# Mutations in a minibinder against the Pam3 baseplate plug protein gp18

A phenylalanine on a β-strand near the N-terminus was the most distinctive residue of the binding site, offering an aromatic face among smaller nonpolar and polar neighbours. It belonged to the target, the cyanophage baseplate Pam3 plug gp18 domain-containing protein. All structures and effects on binding described here were computed predictions, not laboratory measurements.

Target sequence: MNVFKIPLANRAQTFPIVLSNVEYRFRIVWRDPQGWVLDILDSLNNPILCGMPLIPGVNLLRQFDYLGIGGGLVVLTDGAALIYPTYDGLGKESLMYYVTE

Starting binder sequence: DIEDKIEDVIEKLIALFEESEDGTVFHETILPKSKLSPSEVIKKIISLIKKRIKGAVIIAVAVGKEDEDTYKYSIFFEVN

Predicted structure:
């Protein structure tokens, strides 16, 4: 099992990321009432999977294996599975991990 | 220049691979902003890893929070 910490900031952001040899773009924006929300785009900015709230302690990609992203995305706050990210805590107390087997 | 700094990163990655007990390598590095975009830097790093480290499989490469004149790159690969 491999665990990679994705470096996040506590602001709206879009950045390139390579996961299992495939380039994506992650877009993360704060949207009430859900809180922080992840959009996954391809390298040409076409939407792949959008509107995923950063729900802690679960694999955000659990039902999306068919997308071929090669792993799971998990958010933990201070290592805990039940605490939602605050606006200011993203990239600090609340961290996102890419997990592969 | 940026090309020389990327080569220094690759040499560090090779050293980390040689020290690795399980064949996985994780490394974070800070590189200056240059004429190469972060995507172009990522592609160059991946290309050199695959060229210099036989059997390398990229798990993840990401660009981190931007500082004043630099980008932070996080690099994770394994060798089968």
């Amino acid at each position: 099992m491999n665990v990679f910490k994705i470096p996040l900031a506590n602001r709206a952001q879009t950045f390139p990321i390579v996961l299992s040899n495939v380039e994506y773009r992650f877009r993360i924006v704060w949207r009430d009432p859900q809180g922080w929300v992840l959009d996954i785009l391809d390298s040409l900015n076409n939407p792949i999977l959008c509107g995923m709230p950063l729900i802690p302690g679960v694999n955000l990609l659990r039902q999306f294996d068919y997308l071929g992203i090669g792993g799971g995305l998990v958010v933990l706050t201070d290592g805990a599975a039940l605490i939602y990210p605050t606006y200011d805590g993203l990239g600090k107390e609340s961290l996102m991990y890419y997990v592969t087997e | 220049d940026i090309e020389d700094k990327i080569e220094d990163v690759i040499e560090k990655l090779i050293a980390l691979f040689e020290e690795s007990e399980d064949g996985t390598v994780f490394h974070e590095t800070i590189l200056p902003k240059s004429k190469l975009s972060p995507s172009e830097v990522i592609k160059k790093i991946i290309s050199l890893i695959k060229k210099r480290i036989k059997g390398a499989v990229i798990i993840a490469v990401a660009v981190g929070k931007e500082d004043e004149d630099t980008y932070k790159y996080s690099i994770f690969f394994e060798v089968n």

In the starting complex, strand 2 of the 80-residue binder paired with the target, forming backbone hydrogen bonds from Ile59 and Val61 to target Ser20 and Val18, respectively. Binder Phe26, Ala60, Ala62, Ser74 and Phe76 surrounded the phenylalanine, target Phe4, while binder helix 2 lay across target Pro16, Val18 and Glu23.

Each candidate carried a mutation in the binder and was compared with the baseline, the best design up to that point. The starting design served as the first baseline.

## 1. Ser39 to Lys

The candidate carrying Ser39 to Lys was predicted to bind far more weakly than the baseline. On helix 2, the serine had formed a hydrogen bond with target Glu23. Lysine could in principle pair with that glutamate, but no reliable binding pose emerged, which suggested that the long side chain did not suit the spacing.

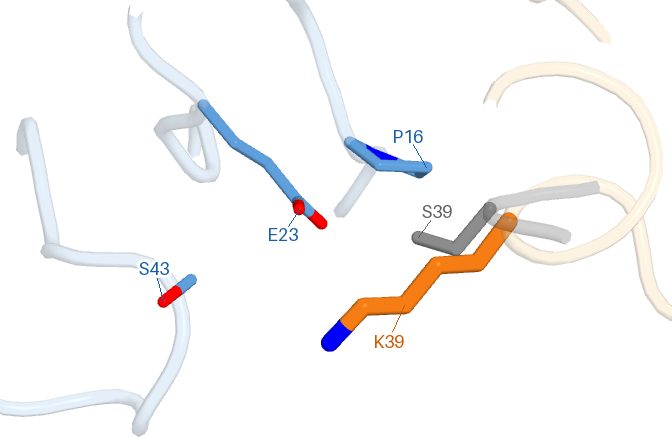
Ser39 to Lys near target Pro16, Glu23 and Ser43, with the old side chain in gray, the new one in orange and target residues in blue. In every panel, a dashed line is a polar contact in that particular model; some don't hold up in repeat predictions, and the text doesn't count them.

## 2. Ser74 to Tyr

Ser74 to Tyr lowered the binder's predicted affinity for the target. The small serine on strand 3 had rested against target Phe4, and with tyrosine there the binder could not be placed with confidence. Although aromatic rings often pack well together, there may have been too little room for another beside the phenylalanine.

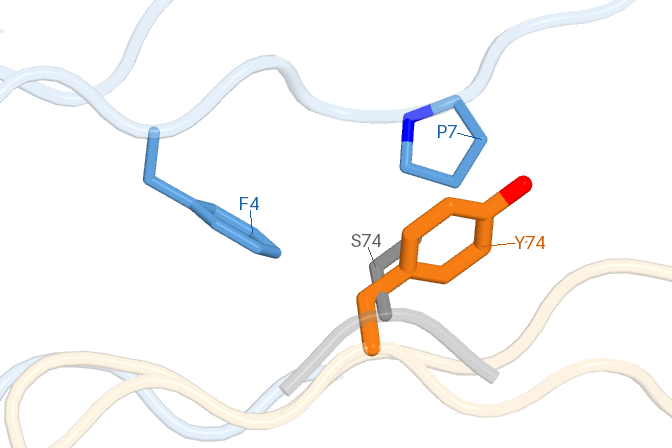
Ser74 to Tyr, with target Phe4 and Pro7.

## 3. Thr24 to Gln

Given Thr24 to Gln, binding was expected to diminish. The threonine, on strand 1, had only grazed target Asn2, yet the glutamine candidate had no dependable pose. So faint a contact did not explain the loss, though threonine's preference for β-strands may have mattered to the binder's own fold.

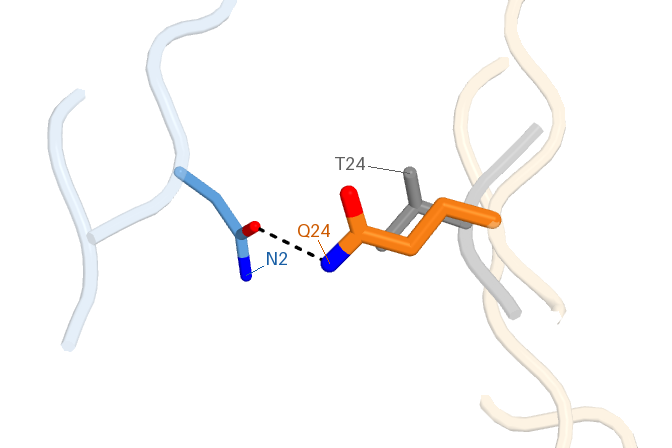
Thr24 to Gln, with target Asn2.

## 4. Ala60 to Thr

With Ala60 to Thr, the binder fell far short of the baseline in predicted binding. The alanine had touched target Phe4 from the stretch of strand 2 that paired with the target's backbone. The mutant complex was uncertain, plausibly because a branched, partly polar side chain could not fit where a methyl group had sat.

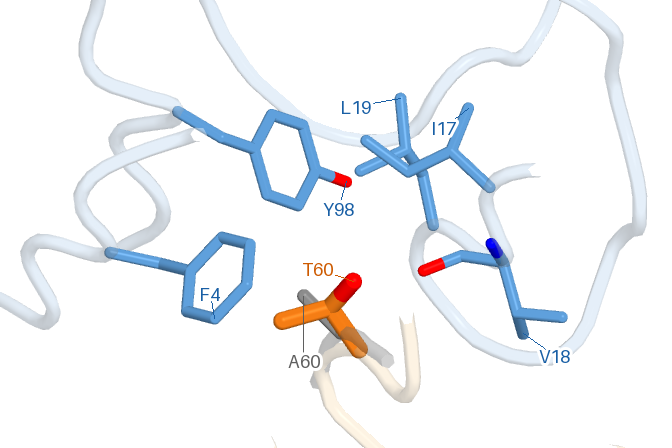
Ala60 to Thr, overlaid on the baseline pose, with target Phe4, Ile17, Val18, Leu19 and Tyr98.

## 5. Ile46 to Glu

Ile46 to Glu made the modelled binding much weaker. The isoleucine on helix 2 had made a hydrophobic contact with target Val18, whereas the glutamate candidate found no convincing position on the target. A likely cause was the cost of drawing a carboxylate out of water to face a valine, which cannot balance its charge.

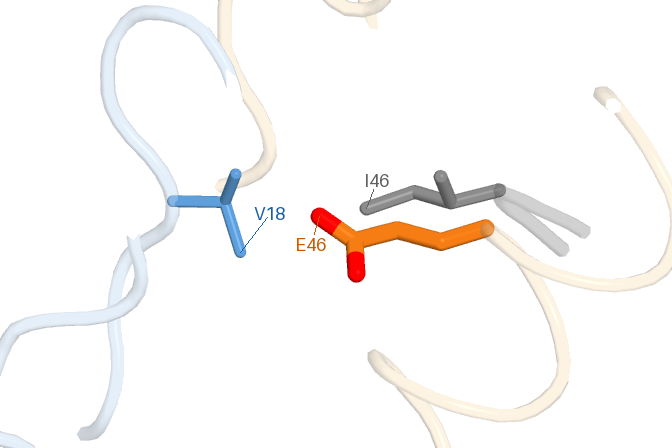
Ile46 to Glu, with target Val18.

## 6. Ile59 to Tyr

For Ile59 to Tyr, the prediction was a large loss of binding. On strand 2, the isoleucine had lain against target Asn2 and Tyr98 while its backbone bonded to target Ser20. Tyrosine left the pose unresolved. Replacing a compact, strand-favoring side chain with a long ring may have disturbed both the packing and the strand pairing.

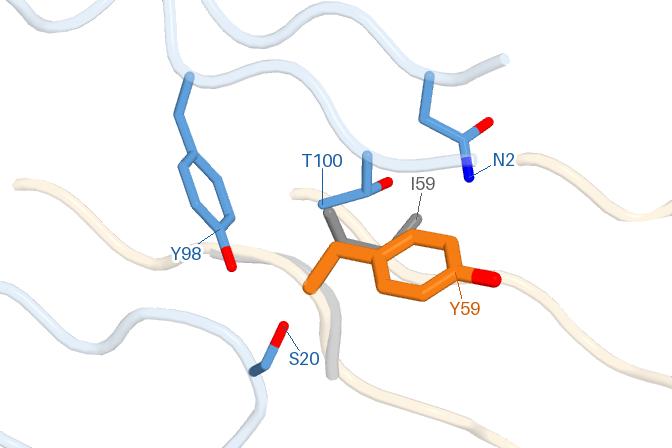
Ile59 to Tyr, overlaid on the baseline pose, with target Asn2, Ser20, Tyr98 and Thr100.

## 7. Glu78 to Tyr

The Glu78 to Tyr candidate underperformed the baseline by a wide margin in computed binding. The glutamate on strand 3 had made only marginal contact with target Asn2, and no trustworthy complex was obtained once it was replaced. The contacts did not account for an effect of this size.

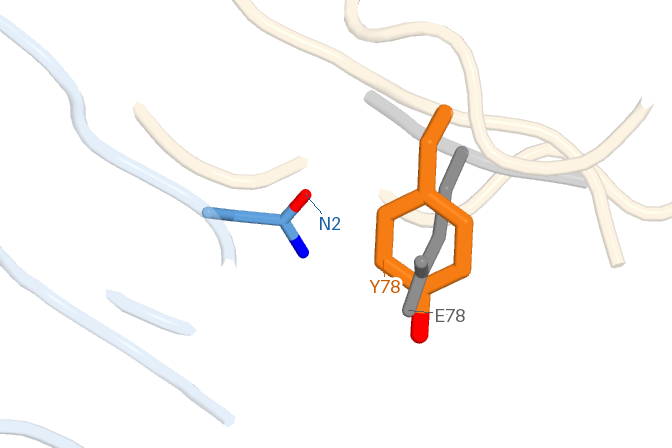
Glu78 to Tyr, overlaid on the baseline pose, with target Asn2.

## 8. Phe76 to Met

Phe76 to Met gave the binder a much higher predicted affinity. From strand 3, methionine contacted target Asn2 and Phe4, as phenylalanine had, and binder Glu78 gained a hydrogen bond to target Asn2. The flexible side chain may have kept the hydrophobic contact while letting the strand settle more closely than a rigid ring allowed. This candidate became the baseline.

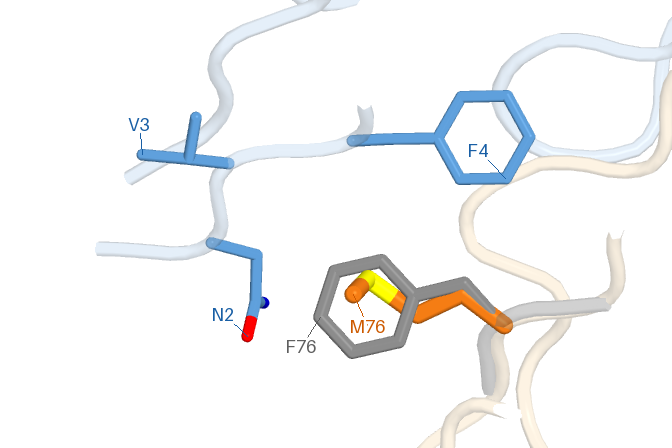
Phe76 to Met, with target Asn2, Val3 and Phe4.

## 9. Ile58 to Ser

With Ile58 to Ser added to the Met76 baseline, binding was expected to fall sharply. The isoleucine on strand 2 had leaned against target Asn21, and the serine candidate lacked a reliable pose. Serine offers little nonpolar surface and favors strands less, so it may have loosened the segment leading into the backbone pairing.

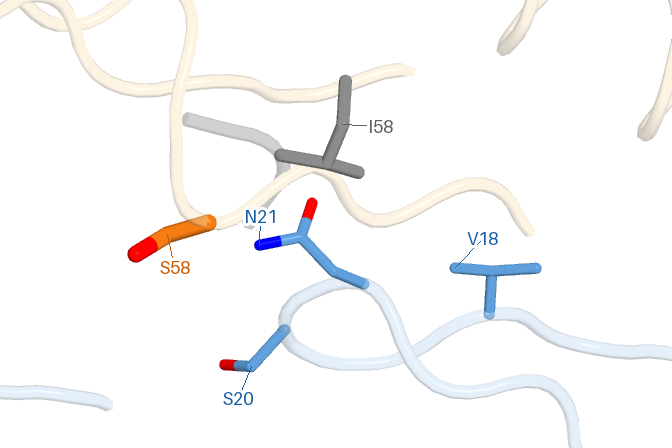
Ile58 to Ser, with target Val18, Ser20 and Asn21.

## 10. Val63 to Ala

The candidate carrying Val63 to Ala far outperformed the baseline in predicted binding. Valine on strand 2 had touched target Pro16, and alanine kept that contact while adding a hydrogen bond between their backbones. Elsewhere, binder Pro38, Ala60 and Ser74 gained contacts with target Pro16, Tyr98 and Pro7, respectively. The smaller side chain apparently let the chains draw together and extend their strand pairing. The mutation joined Met76 in the baseline.

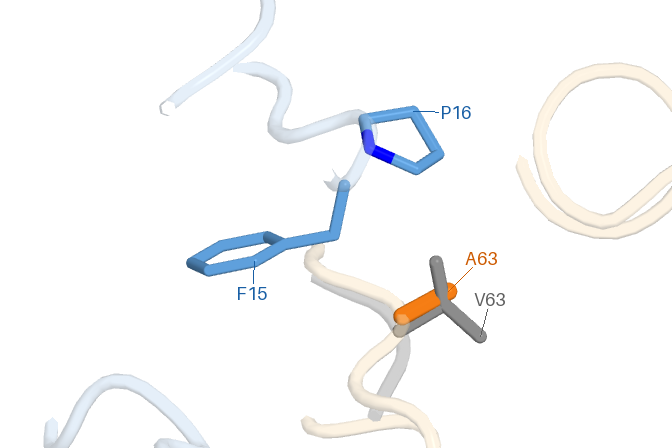
Val63 to Ala, with target Phe15 and Pro16.

## 11. Ile42 to Asp

Ile42 to Asp left the binder with far less predicted affinity. The isoleucine on helix 2 had sat against target Pro16, which aspartate scarcely reached, and binder Ala60 lost its contact with target Tyr98. As at binder position 46, an acidic group seemed a poor substitute for a hydrophobic one opposite this nonpolar patch.

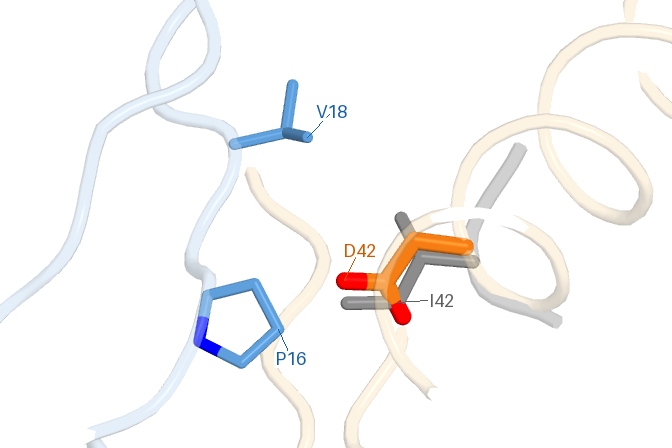
Ile42 to Asp, with target Pro16 and Val18.

## 12. Lys65 to Glu

Given Lys65 to Glu, expected binding was essentially unaltered. The lysine on strand 2 had lain alongside target Arg11, whereas glutamate formed a salt bridge and a backbone hydrogen bond with it. Charge pairs exposed to water often contribute little net energy, which could explain why the better charge match brought no clear benefit. The baseline kept Lys65.

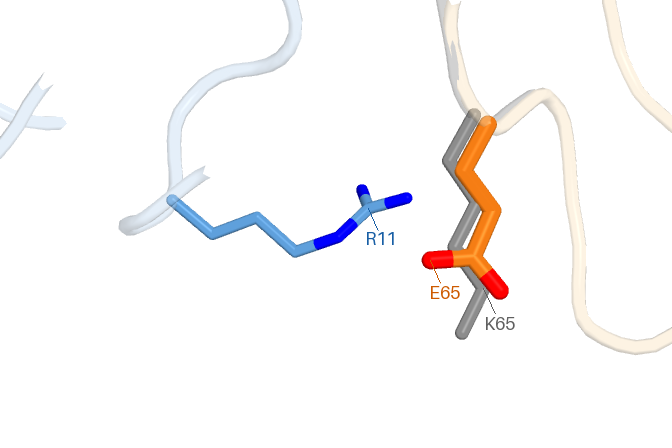
Lys65 to Glu, with target Arg11.

## 13. Ser39 to Tyr

The Ser39 to Tyr candidate was predicted to bind less well than the baseline. Serine on helix 2 had contacted target Pro16 and hydrogen-bonded to target Glu23. Tyrosine still reached the proline but gave up the glutamate for packing and a hydrogen bond with target Arg25. Together with the lysine result, this suggested that the position suited a short side chain able to bond to target Glu23.

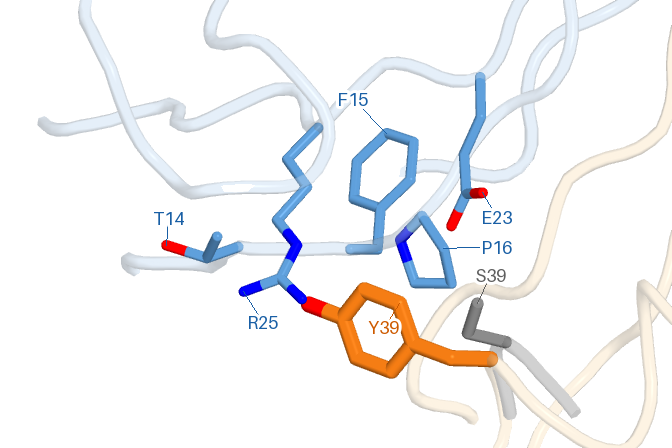
Ser39 to Tyr, with target Thr14, Phe15, Pro16, Glu23 and Arg25.

## 14. Ala62 to Ile

Ala62 to Ile greatly weakened the modelled binding. The alanine on strand 2 had nestled among target Phe4, Pro7 and Ile17. With isoleucine the binder shifted, and the new side chain met target Met52 and Pro53 instead. Binder Pro38 and Ala63 lost their packing against target Pro16, as did binder Ala60 against target Tyr98. The original pocket, though hydrophobic, appeared too small for isoleucine.

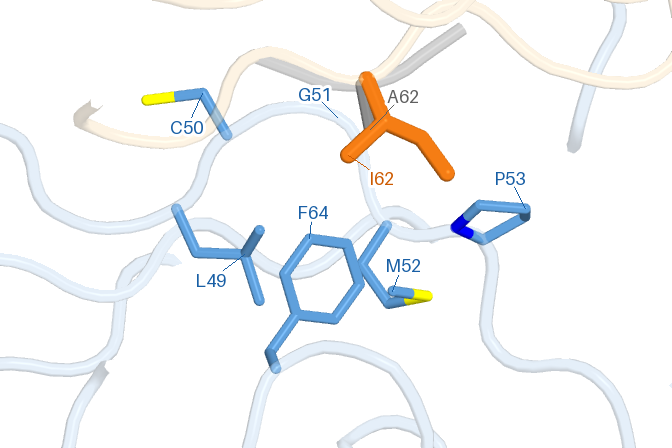
Ala62 to Ile, with the baseline binder overlaid on the candidate's pose, near target Leu49, Cys50, Gly51, Met52, Pro53 and Phe64.

## 15. Val61 to Phe

For Val61 to Phe, binding was predicted to be greatly diminished. The valine on strand 2 had shared a backbone hydrogen bond with target Val18, and the mutant could not be positioned reliably. Phenylalanine has the same backbone groups, so the probable difficulty was its bulk, which could have held the strands apart or crowded the binder's own core.

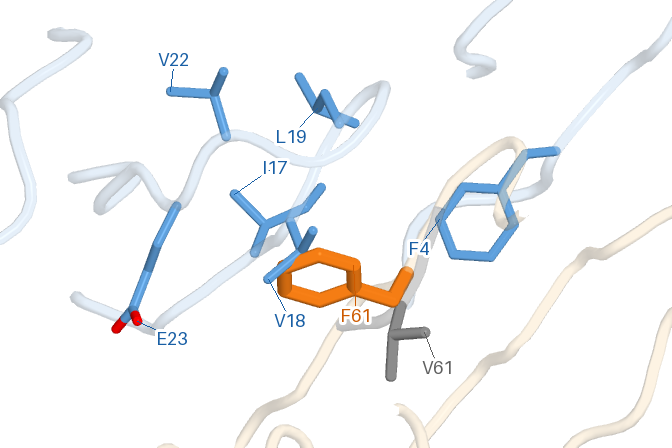
Val61 to Phe, overlaid on the baseline pose, with target Phe4, Ile17, Val18, Leu19, Val22 and Glu23.

## 16. Lys72 to Arg

The candidate carrying Lys72 to Arg roughly matched the baseline in predicted binding. From strand 3, either residue rested against target Pro7. Both are long and positively charged, and their aliphatic stems presumably served equally well against the proline ring. The mutation was not carried forward.

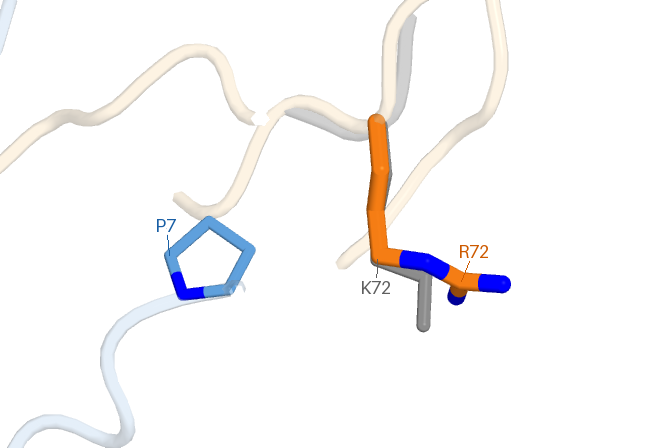
Lys72 to Arg, with target Pro7.

## 17. Ile58 to Ser

Ile58 to Ser, now made on the baseline containing both Met76 and Ala63, again cut predicted affinity sharply. Here the strand 2 isoleucine had only brushed target Ser20 and Asn21, and serine made no persistent target contact. Binder Ala60 lost its contact with target Tyr98, although binder Ile42 and Glu78 gained packing against target Val18 and Asn2, respectively. These changes did not readily explain the loss, and the repeated result hinted that Ile58 supported the binder's own structure.

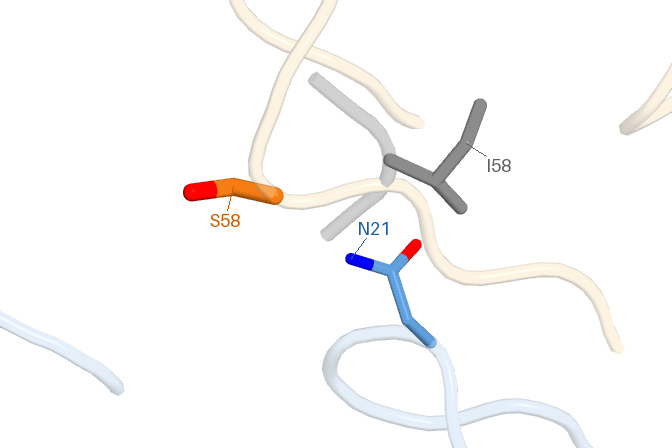
Ile58 to Ser, with target Asn21.

## 18. Gly64 to Asn

Given Gly64 to Asn, binding was expected to improve. The glycine on strand 2 had hardly reached target Pro7. Asparagine lay against target Pro7 and Phe15 and formed hydrogen bonds with that proline's backbone and with target Gln13. Binder Phe26 also gained contact with target Lys5, while binder Pro38 and Ala63 lost their packing against target Pro16. Filling unused space with an amide that found polar partners seemed to outweigh those losses, and the mutation was kept.

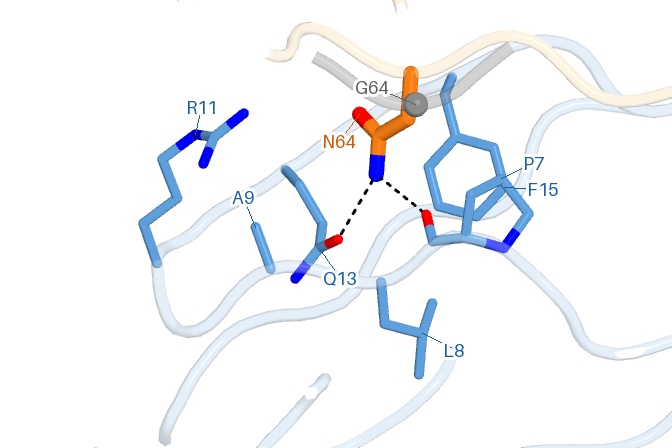
Gly64 to Asn, with target Pro7, Leu8, Ala9, Arg11, Gln13 and Phe15.

## Final design

The best design overall was candidate 18, which combined Phe76 to Met, Val63 to Ala and Gly64 to Asn. It was predicted to bind far better than the starting design, and its interface was modelled with confidence.

Final binder sequence: DIEDKIEDVIEKLIALFEESEDGTVFHETILPKSKLSPSEVIKKIISLIKKRIKGAVIIAVAANKEDEDTYKYSIMFEVN

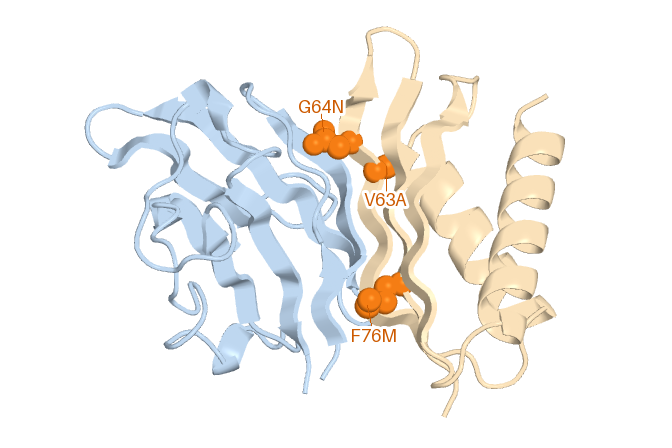
The whole final complex, with the target in pale blue, the binder in pale orange and the mutated side chains Ala63, Asn64 and Met76 as orange spheres.

## What the predictions favored for this target

The predictions favored a binder strand paired closely with the target, with backbone hydrogen bonds from binder Ile59, Val61 and Ala63 to target Ser20, Val18 and Pro16, respectively. Alanine was preferred to the branched alternatives at binder positions 60, 62 and 63, and aliphatic residues were preferred to aromatic ones at 59 and 61. Binder position 64 had room for an amide that reached target Pro7, Gln13 and Phe15.

Around target Phe4, the preferred binder surface included Phe26, a small serine at 74 and a flexible methionine at 76, with Glu78 bonding to target Asn2 nearby. On helix 2, the predictions favored hydrophobic Ile42 and Ile46 over target Pro16 and Val18, while the short Ser39 and the charged Lys43 engaged target Glu23. Binder positions 65 and 72 tolerated the substitutions tried without clear gain.

The changes to avoid, on these predictions, were added bulk at binder positions 59 to 62 and 74, acidic residues at 42 and 46, and long side chains at 39. Binder Thr24, Ile58 and Glu78 were also better retained, as replacing them reduced predicted binding even when their contact with the target was slight.